The site on this PH domain-containing protein from Paramecium poses a problem of mixed chemistry. Valine, isoleucine and phenylalanine lie along its strands among glutamates, lysines and arginines, so a binder has to cover a nonpolar patch while accommodating charges of both signs. All structures and shifts in binding described here were computed, and none was measured.

Target sequence: MDTHKYVKAGEVFVKHHKFGVEKIRLVYIIDDILYWTKPEDFNKQKPKGKIKLEDILQIENGLKKAKKIKDLERASNCFSIITKERTLELEASNIQIKNLWTNIINNILKKYSTPQQ

Starting binder sequence: AAESRRKAFMLKFIKRWAEGKGGSYPEYYRRFKEAFAKFLAAEAAGDEAEMQKLREQMFQVLSEVDQYDDDNDL

Predicted structure:
């Protein structure tokens, strides 16, 4: 798999917010910036937000600030991207996609800083 | 295969939304549930054109919820 082309095309996740709000998002990575946008924004013209990968402090399993999910399978598909300014909380469609994306991001993080954040 | 996986996950999200997301968005939720009921009827009838139209209506409601959230800095 060409990892660069894959993450640039992106993957659909559920983005979790406070108060149990859930949003469907296309998440993609270009030039070590992670973006999220509406899935219908296929030209990636108006991203809803972004995180520089170098600003990520850690990735944790599960949702950190959002309402906990009772369905255990869904809960296992969740992870949180933590920075100083925000926490992005995502639910993958399955565990394989969750592990794939967390592994890809963690590998990119190795080039920026020490793992003790 | 990736397109098919994304399509299936988005449909699963639509069904979840229809089942319980009315709290903060009662008017959007009402419109969404109405479209979803018609989608189920179209699915039972095998009416693919009507299914596609209703899928687009449901995503339009979600887009309006997004805009509402943006206006309230969410």
């Amino acid at each position: 798999m060409d990892t660069h082309k894959y993450v640039k095309a992106g993957e659909v996740f559920v983005k979790h917010h406070k108060f149990g709000v859930e949003k469907i998002r296309l998440v993609y990575i270009i030039d070590d910036i992670l973006y999220w946008t509406k899935p219908e924004d296929f030209n990636k013209q108006k991203p809803k937000g972004k995180i520089k990968l170098e600003d990520i402090l850690q990735i944790e399993n599960g949702l950190k600030k959002a309402k906990k999910i009772k369905d255990l399978e869904r809960a296992s598909n969740c992870f949180s991207i933590i920075t100083k300014e925000r926490t992005l909380e995502l639910e993958a469609s399955n565990i394989q996609i969750k592990n794939l994306w967390t592994n890809i991001i963690n590998n990119i993080l190795k080039k920026y800083s020490t793992p003790q954040q | 295969a990736a397109e098919s996986r994304r399509k299936a996950f988005m449909l699963k999200f639509i069904k979840r939304w229809a089942e319980g997301k009315g709290g903060s968005y009662p008017e959007y939720y009402r419109r969404f549930k109405e479209a979803f009921a018609k989608f189920l009827a179209a699915e039972a009838a095998g009416d693919e054109a009507e299914m596609q139209k209703l899928r687009e209506q449901m995503f339009q409601v979600l887009s309006e919820v997004d805009q509402y959230d943006d206006d309230n800095d969410l």

The 74-residue minibinder laid helix 1 across the target's Val12, Val14 and Ile24, while helix 3 met the target's Lys23, Arg25 and Lys38. Each variant was built on and compared with the template, meaning the best design so far.

## Variant 1: position 16

The first change was arginine 16 to tyrosine. In helix 1, the arginine formed salt bridges with the target's Glu22 and Glu91 while resting against its like-charged Arg74. Predicted affinity was far lower. No reliable pose emerged, but a neutral ring presumably could not replace the charge pairing.

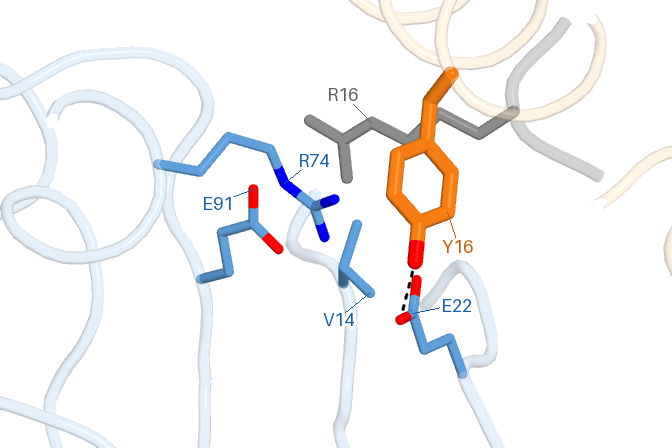
Arginine 16 to tyrosine, with the old side chain gray, the new one orange, and target Val14, Glu22, Arg74 and Glu91 blue. The close-ups each come from a single predicted structure, whose polar contacts are dashed; the text follows the consensus of the predictions, so the two can differ.

## Variant 2: position 16

Changing arginine 16 to asparagine replaced the same glutamate partner with a short amide. This was predicted to destabilize the complex greatly. The binder could not be placed with confidence; asparagine probably lacked both reach and charge.

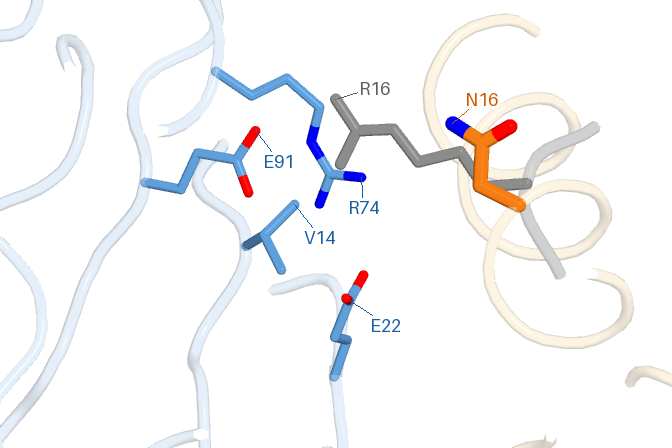
Arginine 16 to asparagine, with target Val14, Glu22, Arg74 and Glu91.

## Variant 3: positions 6, 16 and 59

This variant combined arginine 6 to glutamate, arginine 16 to glutamine and phenylalanine 59 to leucine. On the target, the first arginine had engaged Glu11, Val12 and the Gly10 backbone, the second had bridged Glu22 and Glu91, and the phenylalanine had grazed Ile24. A large predicted loss followed. With the pose uncertain, removal of the binder's Arg16 was a plausible but unisolated cause.

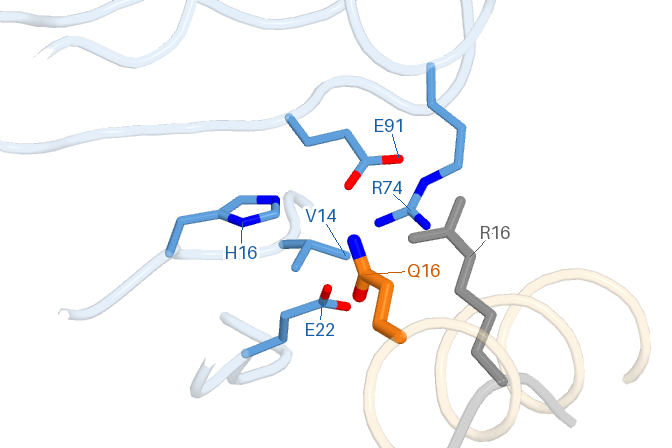
Arginine 16 to glutamine, overlaid on the template's pose near target Glu22, Arg74 and Glu91.

## Variant 4: positions 9, 10 and 59

The changes were phenylalanine 9 to asparagine, methionine 10 to glycine and the peripheral phenylalanine 59 to glutamine. The binder's Phe9 had covered target Val12, Phe13, Val14, Ala92 and Ser93, and its Met10 had touched target Val12, Ile24 and Pro39. Together they were expected to reduce affinity sharply. No dependable pose resulted. Lost nonpolar packing was a likely cause, and glycine may also have loosened helix 1.

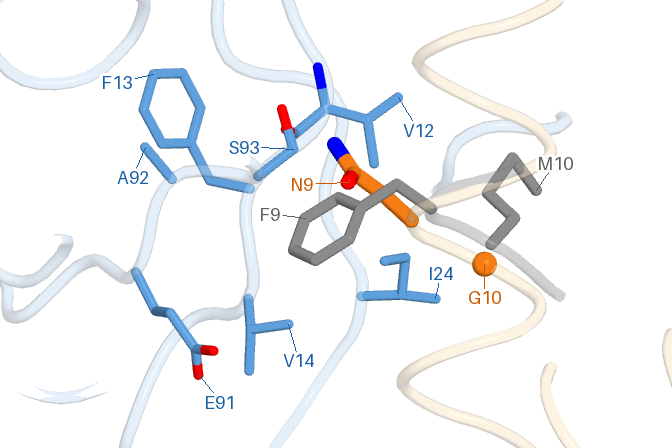
Phenylalanine 9 to asparagine and methionine 10 to glycine, overlaid on the template's pose near target Val12, Phe13, Val14 and Ile24.

## Variant 5: positions 5, 16 and 63

Arginine 5 to histidine came with arginine 16 to histidine and serine 63 to glutamine. Besides the bridges at position 16, this involved the binder's Arg5, which met target Glu11 and Ile97, and its Ser63, which hydrogen-bonded to target Lys38. Predicted affinity was much lower, and the geometry was unresolved. Histidine, being mostly neutral, probably substituted poorly at position 16, though the other changes may have contributed.

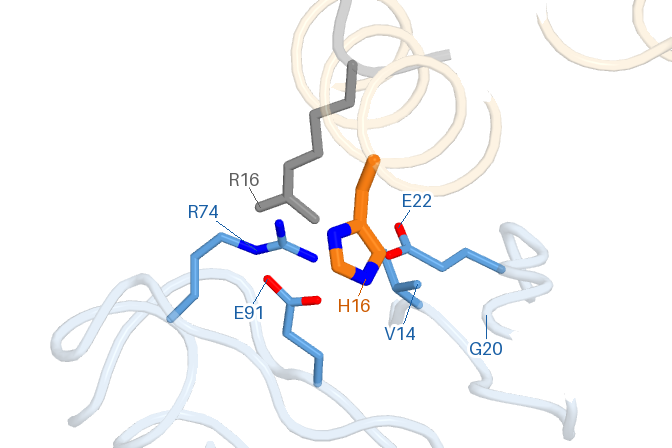
Arginine 16 to histidine, overlaid on the template's pose near target Glu22, Arg74 and Glu91.

## Variant 6: positions 13, 16 and 25

Here phenylalanine 13 to tyrosine joined arginine 16 to proline and tyrosine 25 to phenylalanine. The binder's Phe13 had lain against target Val14, Glu22, Lys23 and Ile24, one turn from the bridging arginine; its Tyr25, in helix 2, had no lasting contact. The variant was inferior by the score and gave no trustworthy pose. Proline removed a charge and may have distorted helix 1.

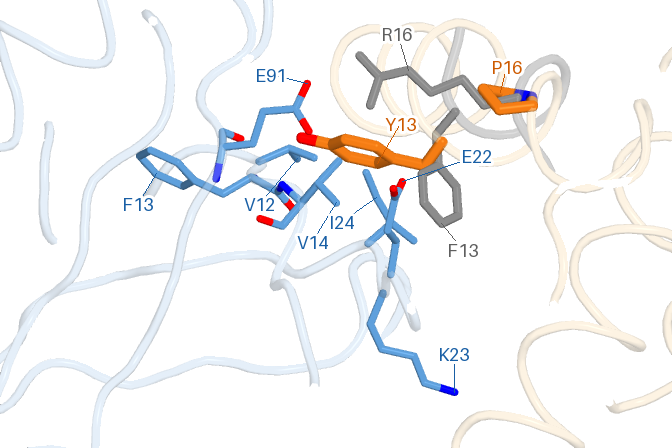
Phenylalanine 13 to tyrosine and arginine 16 to proline, overlaid on the template's pose near target Val14, Glu22, Ile24 and Glu91.

## Variant 7: position 63

Serine 63 to aspartate altered a helix 3 residue that hydrogen-bonded to the target's Lys38. Predicted affinity was essentially unchanged, and the template stayed. Aspartate formed a salt bridge with that lysine, perhaps worth no more than the hydrogen bond once competition from water was included.

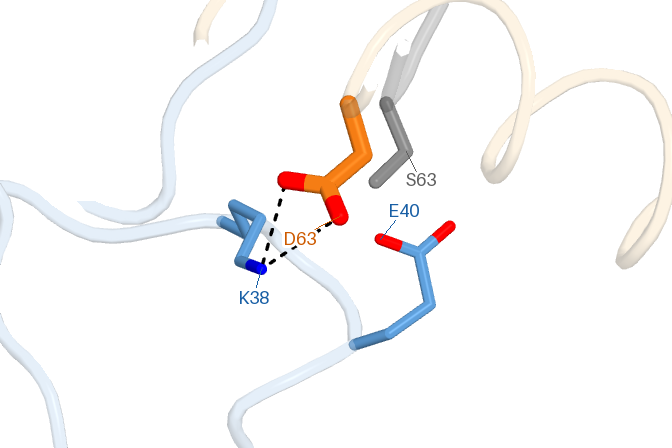
Serine 63 to aspartate, with target Lys38 and Glu40.

## Variant 8: positions 5, 9 and 16

Helix 1 received arginine 5 to lysine, phenylalanine 9 to valine and arginine 16 to phenylalanine. The old residues had met the target's Glu11, nonpolar patch and glutamate pair, respectively. The predicted loss was large, with no clear placement of the binder. Reduced packing and missing salt bridges could each have contributed.

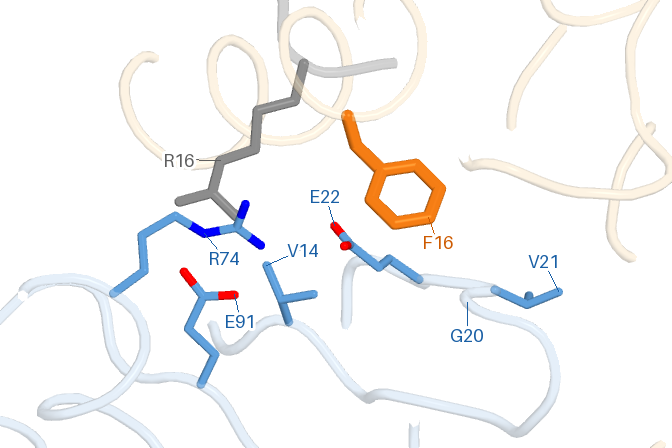
Arginine 16 to phenylalanine, overlaid on the template's pose near target Val14, Glu22, Arg74 and Glu91.

## Variant 9: position 6

Arginine 6 to aspartate reversed the charge of a residue that paired with target Glu11 and touched Gly10 and Val12 beside it. The variant was about level by the score and was not kept. Aspartate still touched target Val12 but sat near the like-charged Glu11. The pose shifted, and the binder's Trp17 gained a hydrogen bond to target Glu22, so rearrangement may have offset the repulsion.

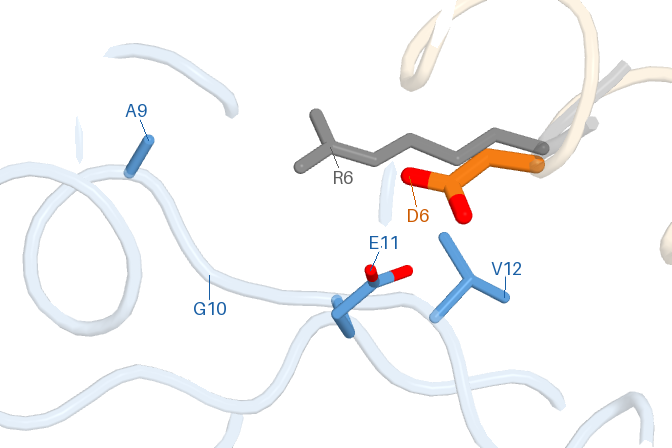
Arginine 6 to aspartate, with target Gly10, Glu11 and Val12.

## Variant 10: position 66

In helix 3, aspartate 66 to histidine replaced a residue that bridged to the target's Lys23 and Arg25 and leaned on its Lys38. The change was predicted to stabilize the complex greatly, and this variant became the template. Histidine packed against target Lys38 and Glu40 and hydrogen-bonded to the latter, while the binder's Trp17 reached the backbone of target Glu22. A largely neutral ring that can donate a hydrogen bond probably suited these mixed charges better than a carboxylate.

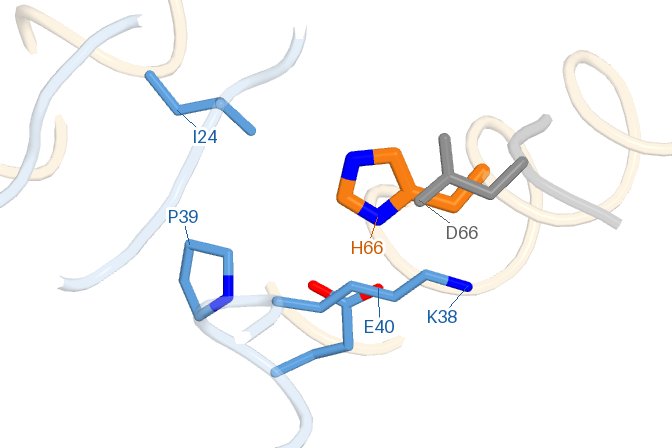
Aspartate 66 to histidine, with the two binders superposed beside target Ile24, Lys38, Pro39 and Glu40.

## Variant 11: positions 13, 16 and 62

This variant carried phenylalanine 13 to isoleucine, arginine 16 to lysine and leucine 62 to glutamate. The first two residues still held their starting contacts, and the leucine rested on target Pro39 and Glu40. Predicted affinity was far lower than the new template's. Isoleucine touched target Val14 and Ile24, but lysine made neither salt bridge and remained near target Arg74, while glutamate faced target Glu40. Uncompensated like charges probably contributed.

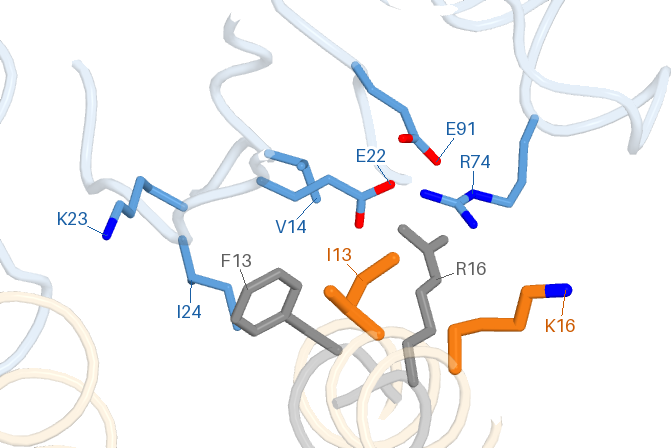
Phenylalanine 13 to isoleucine and arginine 16 to lysine, with target Val14, Glu22, Ile24, Arg74 and Glu91.

## Variant 12: position 16

Arginine 16 to glutamate reversed the charge lying among the target's Glu22, Glu91 and Arg74. It was expected to reduce affinity. The glutamate paired with target Arg74 but approached target Glu22, suggesting that satisfying the acidic side of this cluster mattered more.

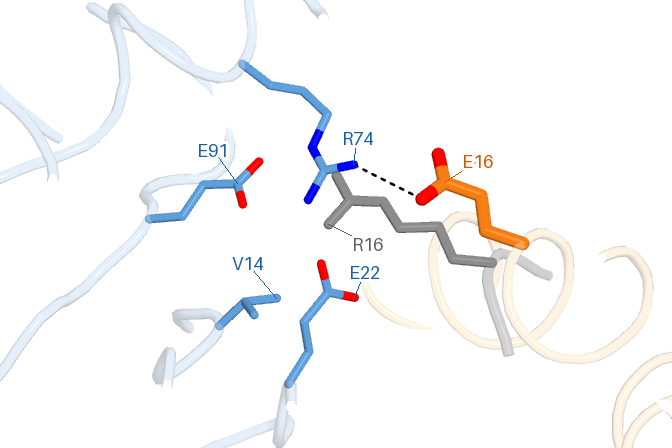
Arginine 16 to glutamate, with target Val14, Glu22, Arg74 and Glu91.

## Variant 13: position 5

Arginine 5 to serine shortened a side chain that bridged to target Glu11 and touched target Ile97. The result was a predicted gain, and the change was carried forward. Serine made no persistent contact, but the binder's Arg6 took over the bridge, its Leu62 reached target Ile24, and its Leu74 backbone hydrogen-bonded to target Lys23. Its Arg16 lost the bridge to target Glu91. The benefit seemed indirect, possibly from ending competition between adjacent arginines.

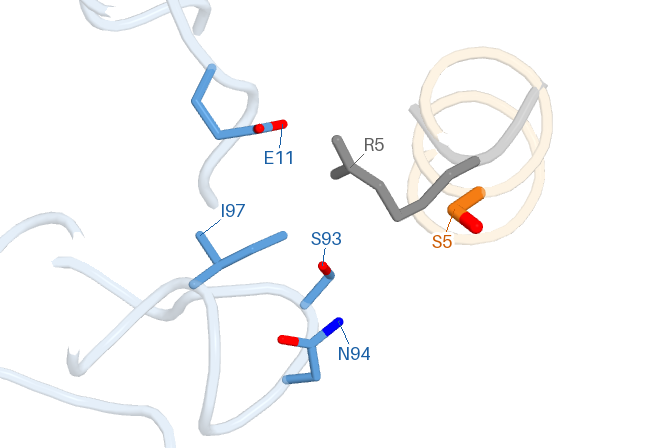
Arginine 5 to serine, with target Glu11, Ser93, Asn94 and Ile97.

## Variant 14: positions 4, 13 and 69

Serine 4 to alanine accompanied phenylalanine 13 to threonine and aspartate 69 to glutamine. The serine had no stable contact, the phenylalanine lay on target Glu22, Lys23 and Ile24, and the aspartate paired with that lysine. Predicted affinity was higher, and all three changes entered the template.

Threonine packed against target Val14 and Ile24, and glutamine hydrogen-bonded to the backbone of target Glu22. The binder's Trp17 settled against target Glu22 and Lys23, hydrogen-bonding to the glutamate. A smaller residue at position 13 may have made room for it, and alanine favors helices, but no single change could be credited.

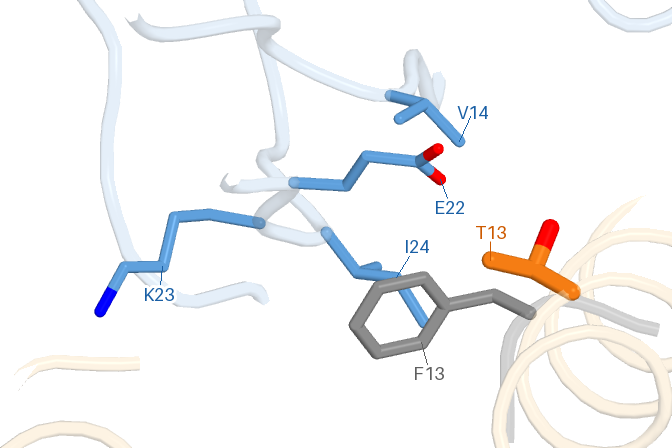
Phenylalanine 13 to threonine, with target Val14, Glu22, Lys23 and Ile24.

## Variant 15: position 13

Threonine 13 to tyrosine put a ring where the small side chain had touched target Val14 and Ile24. This was predicted to destabilize the complex. Tyrosine lay along target Glu22, Lys23 and Ile24 and bonded to the glutamate's backbone, but the binder's Trp17 lost its hydrogen bond and its contact with the lysine. The ring probably gained contacts at its neighbor's expense.

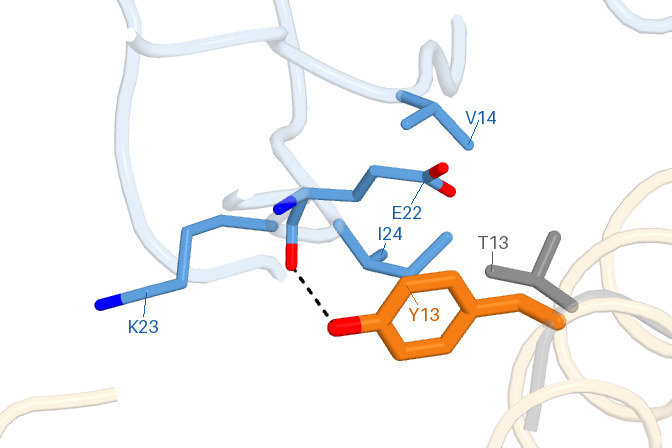
Threonine 13 to tyrosine, with target Val14, Glu22, Lys23 and Ile24.

## Variant 16: position 14

Isoleucine 14 to tryptophan enlarged a helix 1 residue that only brushed target Ile24. The variant was inferior by the score. Tryptophan packed against that residue, while the binder's Asp70 lost a salt bridge to target Lys23. These contacts did not clearly explain the result.

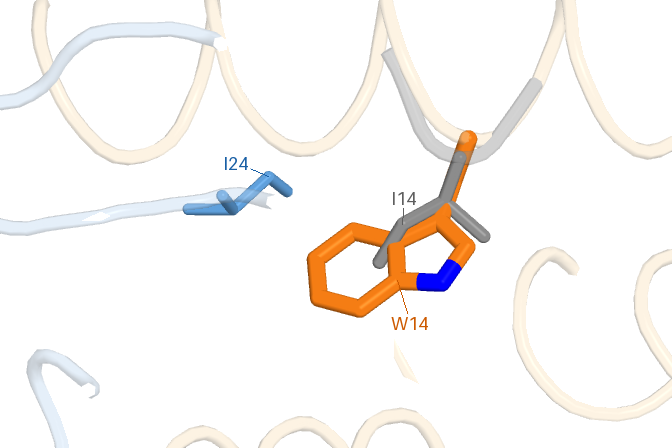
Isoleucine 14 to tryptophan, with target Ile24.

## Variant 17: position 6

Arginine 6 to lysine kept the charge of a residue that bridged to target Glu11 and touched target Val12. No appreciable change in affinity was predicted, so the template stood. Lysine contacted both residues and exchanged the salt bridge for a hydrogen bond to the backbone of target Gly10, apparently an even trade.

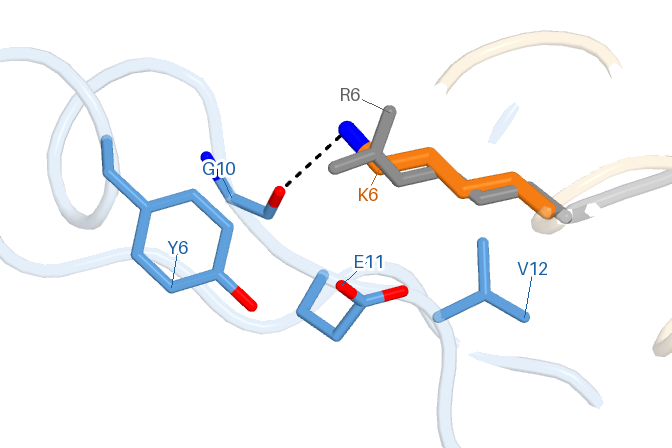
Arginine 6 to lysine, with target Tyr6, Gly10, Glu11 and Val12.

## The resulting design

Variant 14 was the best overall, with predicted affinity far higher than the starting binder's and a confidently modelled interface. It carried serine 4 to alanine, arginine 5 to serine, phenylalanine 13 to threonine, aspartate 66 to histidine and aspartate 69 to glutamine.

Final binder sequence: AAEASRKAFMLKTIKRWAEGKGGSYPEYYRRFKEAFAKFLAAEAAGDEAEMQKLREQMFQVLSEVHQYQDDNDL

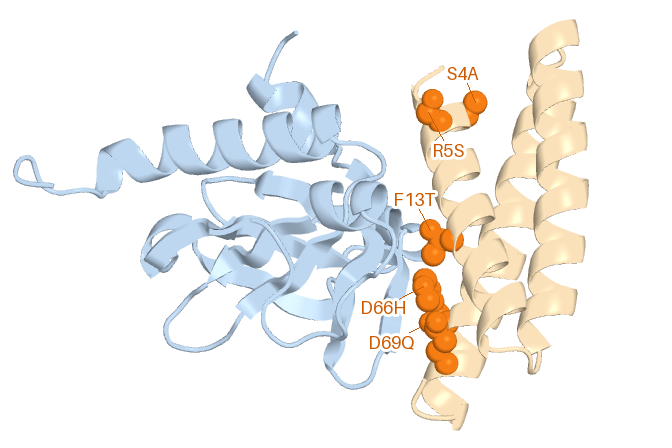
The whole final complex, with the target pale blue, the binder pale orange and side chains that differ from the start as orange spheres.

## What the target wants from a binder

On helix 1, the predictions favored arginine at position 16, reaching the target's Glu22; every variant that replaced it was inferior by the score. Large nonpolar residues at binder positions 9 and 10 covered the patch around target Val12, although neither was tested alone. Threonine was preferred to tyrosine at position 13, probably leaving the binder's Trp17 room against target Glu22 and Lys23.

On helix 3, the predictions strongly favored histidine over aspartate at position 66, where it finally hydrogen-bonded to the target's Arg25, Glu40 and Ile24 backbone. Nonpolar residues at binder positions 59 and 62 covered target Pro39 and Glu40, glutamine at 69 bonded to the target's backbone, and aspartate at 70 paired with target Lys23 and Lys38.

Salt bridges were not equally valuable in the models: binder position 5 did better with serine, and positions 6 and 63 tolerated the single changes tried. The predictions argued against tyrosine at 13 and tryptophan at 14 and, less certainly because the changes came in groups, against an acid at 62 or helix-breaking residues in helix 1.